# A nanobody against holo-[acyl-carrier-protein] synthase

The nanobody covers a patch of helices and loops on holo-[acyl-carrier-protein] synthase, where hydrophobic side chains lie among arginines and acidic residues. Every structure and outcome described here is a computational prediction, and none comes from an assay.

Target sequence: MIKGIGLDIVEINRLAHVLSRQPRLPERILTLNEQDIFHALSEKRQLEFLAGRFAAKEAFAKAYGTGIGRHLSFHDIEIQKDEHGKPFIKSEKTKDDQVHVSITHTKEYAAAQVLIERLSS

Starting nanobody: EVQLVESGGGVVQPGGSLRLSCAASGFTDDGYQMYWYRQAAGIERELIASISSDGYAEYVDSVKGRFTISRDNSENTMYLQMNSLRAEDTGLYYCAAYEYIGFFFKLYWGQGTLVTVSS

Numbering runs sequentially along each chain, without an antibody scheme. Each mutant is made from the best design so far, the current lead, and compared with it.

## The CDR2 and CDR3 binding loops

The first mutant is Ser52Asp/Phe103Tyr. In the binder, CDR2's Ser52 hydrogen-bonds to target Asp76, while CDR3's Phe103 rests against target Arg14, Leu15, Val18 and Phe54. I'd call the pair a heavy loser for predicted binding. No reliable pose emerges. Aspartate may repel Asp76, or the added hydroxyl may suit the largely hydrophobic patch poorly, but the effects cannot be separated.

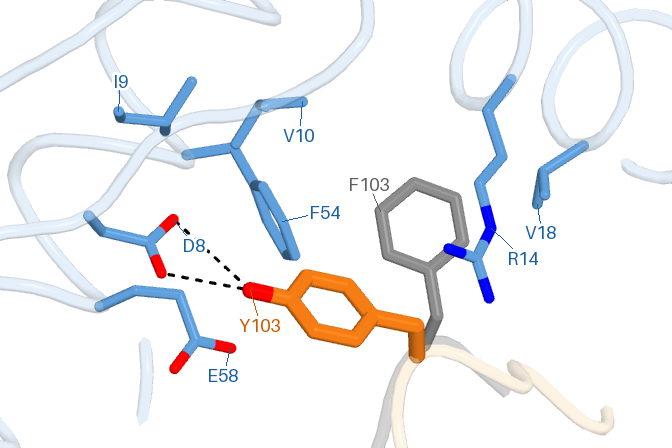
Phe103Tyr near target Arg14, Val18 and Phe54, with the old side chain gray, the new one orange and target residues blue. Only one of the repeated predictions is pictured each time, with dashes for its possible hydrogen bonds; only those that persist from model to model count as bonds in the text.

Phe105Val changes a CDR3 residue whose ring contacts target Leu25, Arg28, Ile29 and Phe74, and whose backbone hydrogen-bonds to Gln22. It probably impairs binding severely, according to the prediction. The complex cannot be modelled with confidence; valine is hydrophobic too, but likely too short to span this surface.

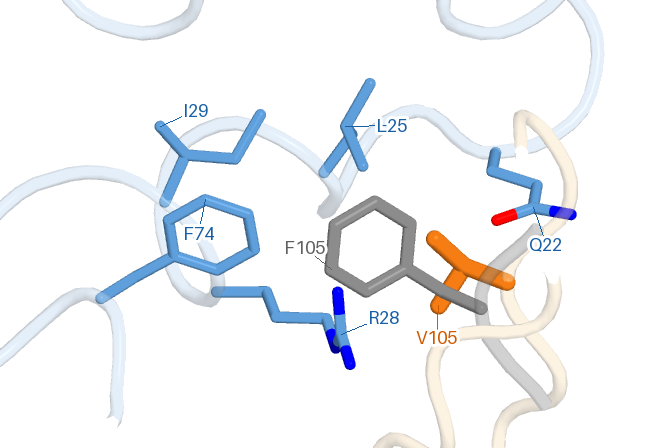
Phe105Val among target Leu25, Arg28, Ile29 and Phe74.

Tyr98Phe removes the hydroxyl from a CDR3 ring lying against target Arg28. For predicted binding, it is beneficial, and this mutant becomes the current lead. Phe98 keeps Arg28 and adds target Phe74, suggesting that a less polar ring settles better here. Elsewhere, binder Asp30 gains a salt bridge to target Arg70 and binder Ser53 bonds to that arginine's backbone, although binder Phe105 loses touch with target Ile29 and Phe74.

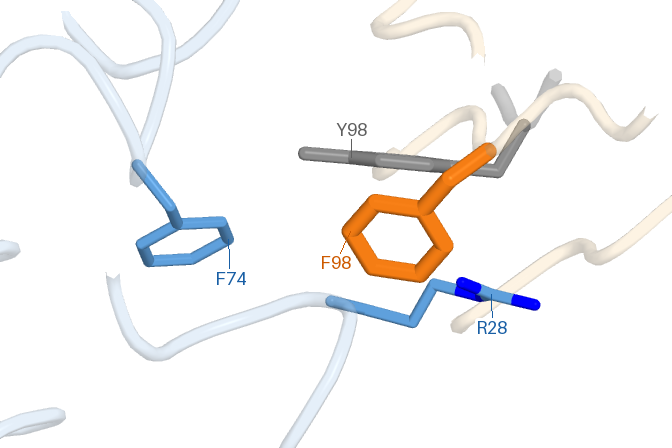
Tyr98Phe beside target Arg28 and Phe74.

Tyr100Phe makes the same change to a CDR3 tyrosine that contacts target Phe54, Ile68 and Phe74 and hydrogen-bonds to target Glu58. Its predicted annotation: strongly affinity-reducing. No dependable pose results. This hydroxyl has an acidic partner, which plausibly explains why two identical substitutions fare so differently.

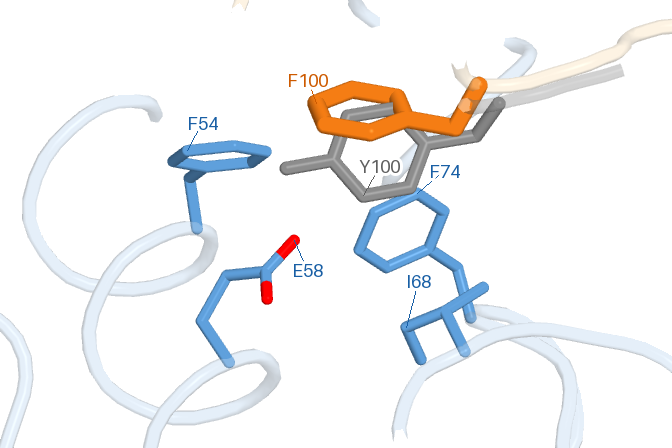
Tyr100Phe with target Phe54, Glu58, Ile68 and Phe74.

## CDR2 and the surface around target His75

Glu58Leu alters the binder's own Glu58, which lies against target Thr31 and Leu32 and hydrogen-bonds to His75 and the Leu32 backbone, near the like-charged Glu78. I'd call it a loser for predicted binding, by a wide margin. The binder's placement becomes uncertain. Losing the hydrogen bonds probably outweighs any relief from charge repulsion.

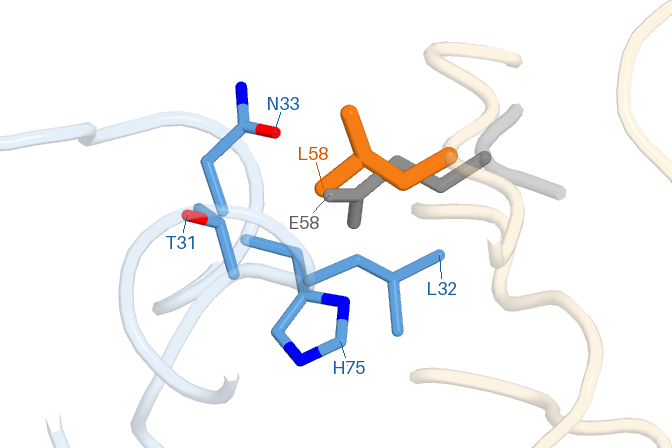
Binder Glu58Leu near target Thr31, Leu32 and His75.

Ser52Thr/Ser53Thr adds a methyl group to each of two CDR2 serines, which hydrogen-bond to target Asp76 and the Arg70 backbone, respectively. The pair is predicted to improve binding and joins Phe98 in the current lead. Thr52 keeps its bond and now nestles against target Ser73, His75 and Asp76, while Thr53 trades its bond for packing against Arg70. The extra packing may explain the gain, though neither substitution can be credited alone.

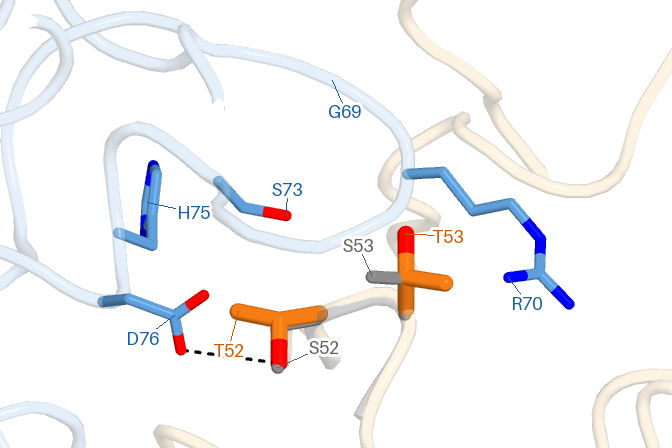
Ser52Thr/Ser53Thr facing target Arg70, Ser73, His75 and Asp76.

Tyr56Asn replaces a CDR2 ring that only grazes target His75 and Asp76. For modelled binding, it is essentially inconsequential, so the current lead keeps tyrosine. Asn56 hydrogen-bonds to the His75 backbone, but that bond may do little more than replace one with water.

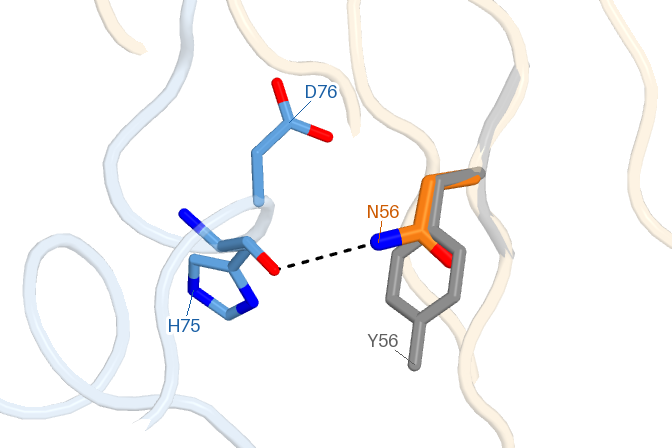
Tyr56Asn beside target His75 and Asp76.

## Aromatic rings against the target's helices

Tyr100Trp enlarges the binder ring that sits among target Phe54, Ile68 and Phe74 and bonds to target Glu58. Its computed annotation: sharply affinity-reducing. There is no trustworthy pose to inspect. With phenylalanine also disfavored, the site seems to need tyrosine's particular shape and hydroxyl placement.

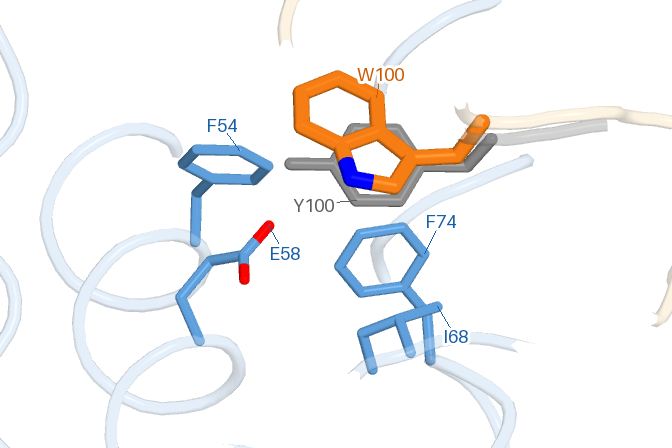
Tyr100Trp with target Phe54, Glu58, Ile68 and Phe74.

Tyr35Thr shortens a CDR1 side chain that leans on target Arg28. I'd call it a major loser for computed binding. The new contacts are uncertain, but a flat ring can lie along an arginine in a way that threonine probably cannot reproduce.

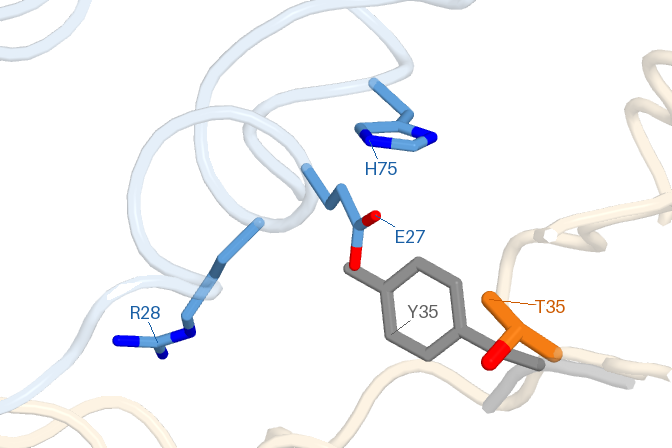
Tyr35Thr near target Glu27, Arg28 and His75.

Tyr35Ser/Thr52Arg changes both that ring on target Arg28 and the threonine contacting target Ser73, His75 and Asp76. The pair is expected to impair binding greatly. No convincing complex emerges. Although arginine could in principle pair with Asp76, its bulk, the missing ring or both may be responsible.

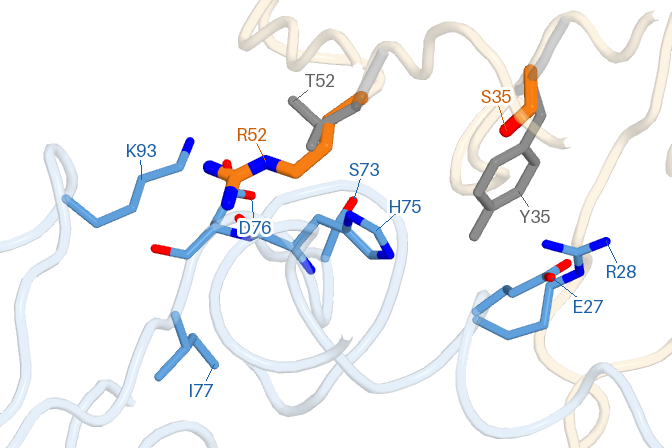
Tyr35Ser/Thr52Arg laid onto the earlier design's pose, near target Arg28, Ser73, His75 and Asp76.

## Around target Arg70 and Arg28

Gly31Asn adds a side chain where CDR1 just brushes target Gly69 and Arg70. For predicted binding, it is very harmful. The pose is unresolved, and such light contacts do not explain the loss. The loop may need glycine's small size or unusual backbone freedom.

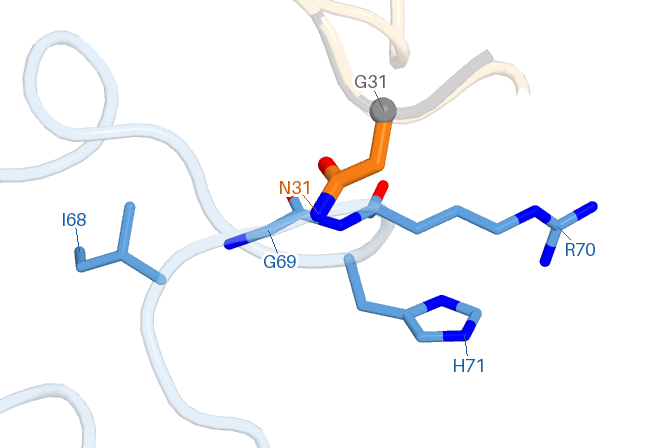
Gly31Asn laid onto the earlier design's pose, beside target Gly69 and Arg70.

Leu107Phe puts a ring at a CDR3 position that touches target Arg28. Its predicted annotation: affinity-enhancing, and it is carried into the current lead. Phe107 retains Arg28 and also reaches target Gln22 and Leu25, so it probably fills space that leucine leaves open. Hydrogen bonds shift too: binder Thr53 gains them with target Ser73 and the Arg70 backbone, while binder Gln33 and Phe105 lose theirs to target His75 and Gln22, respectively.

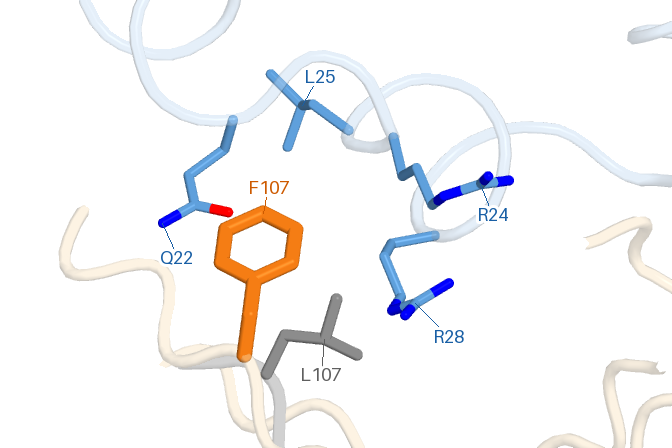
Leu107Phe among target Gln22, Arg24, Leu25 and Arg28.

Asp30Ser removes the CDR1 charge that forms a salt bridge with target Arg70. I'd call it a big loser for modelled binding. No pose is well supported. Serine is polar but neutral, so the result suggests that the charge pair helps anchor this loop.

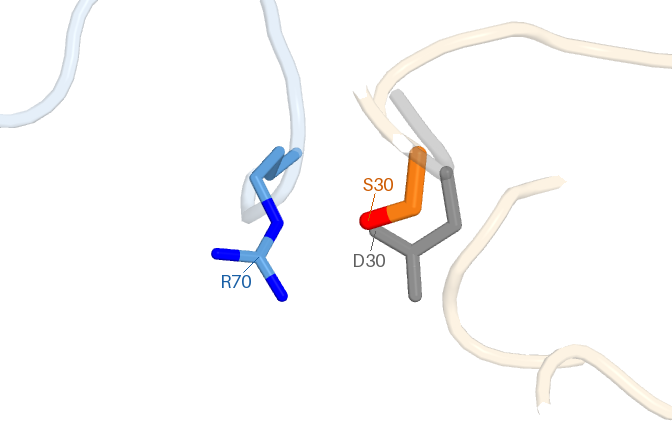
Asp30Ser laid onto the earlier design's pose, next to target Arg70.

Gly31Asp places an acid at the glycine that skims target Gly69 and Arg70. It probably impairs binding badly, by the computed comparison. The binder finds no reliable placement, despite the nearby positive charge. Asparagine and aspartate faring alike points toward a limit on space or backbone shape.

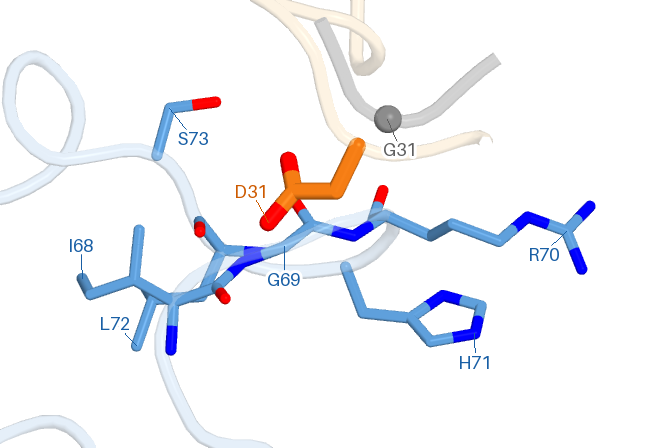
Gly31Asp laid onto the earlier design's pose, along target Gly69, Arg70 and His71.

Tyr35Trp swaps the CDR1 ring on target Arg28 for a larger one. For predicted binding, it is highly damaging. The modelled complex is too uncertain to interpret. Since smaller and larger replacements both lose, the fit appears specific to tyrosine's dimensions or its hydroxyl.

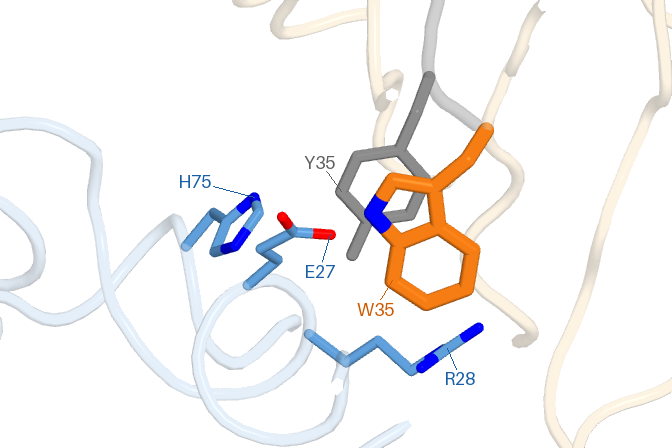
Tyr35Trp near target Glu27, Arg28 and His75.

## Beside target Thr31 and Leu32

Glu58Leu is now made in the updated lead, where the binder's glutamate still contacts target Thr31 and bonds to His75 and the Leu32 backbone. Its computed annotation: strongly affinity-reducing. Again no credible pose appears, so the intervening gains apparently cannot make up for a side chain unable to hydrogen-bond.

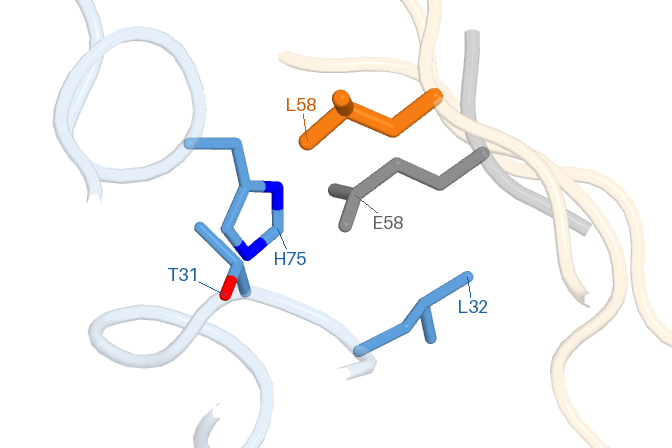
Binder Glu58Leu with target Thr31, Leu32 and His75.

Glu58Ala trims the same glutamate, with its contacts to target Thr31, Leu32 and His75, to a methyl group. I'd call it a decisive loser for predicted binding. Its pose is also uncertain. Leucine's shape is therefore unlikely to be the whole problem, and the missing carboxylate is the simpler shared explanation.

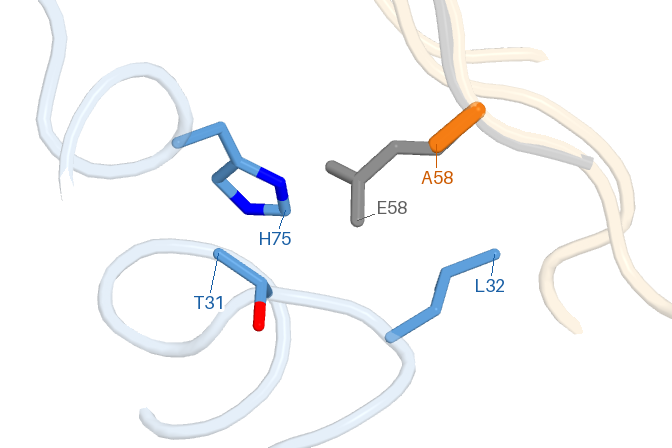
Binder Glu58Ala laid onto the earlier design's pose, near target Thr31, Leu32 and His75.

## The whole interface

The best design carries Ser52Thr/Ser53Thr/Tyr98Phe/Leu107Phe. It is predicted to bind far better than the starting nanobody, with a confidently modelled interface.

Final nanobody: EVQLVESGGGVVQPGGSLRLSCAASGFTDDGYQMYWYRQAAGIERELIASITTDGYAEYVDSVKGRFTISRDNSENTMYLQMNSLRAEDTGLYYCAAFEYIGFFFKFYWGQGTLVTVSS

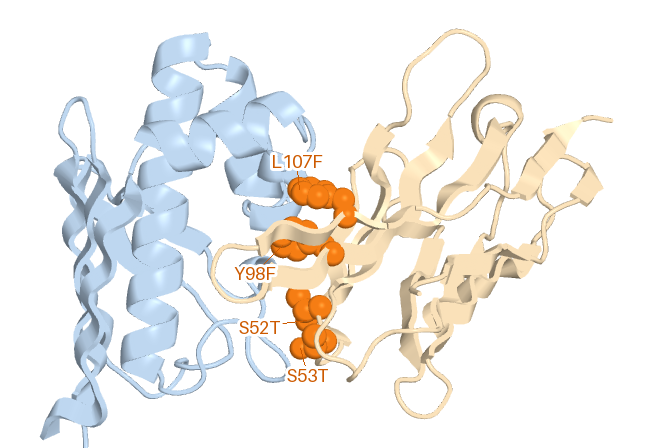
The final complex, with the target pale blue, the binder pale orange and side chains that differ from the start as orange spheres.

The predictions favor an aromatic CDR3 over the target's hydrophobic surface. Phenylalanines at binder positions 98 and 107 join CDR1's Tyr35 around target Arg28, while binder Phe103 and Phe105 cover the patch around target Phe54. Position 100 prefers tyrosine, whose hydroxyl reaches target Glu58.

Around these rings, they favor matched polar groups: binder Asp30 opposite target Arg70, binder Glu58 bonded to target His75 and the Leu32 backbone, and threonines together at binder positions 52 and 53. Position 56 accepts either tyrosine or asparagine.

The predictions argue against removing either of those binder acids, replacing Gly31 with something larger, shrinking Phe105, or exchanging Tyr35 or Tyr100, even for tryptophan. What they reward on this target are conservative substitutions that extend packing while preserving the polar anchors.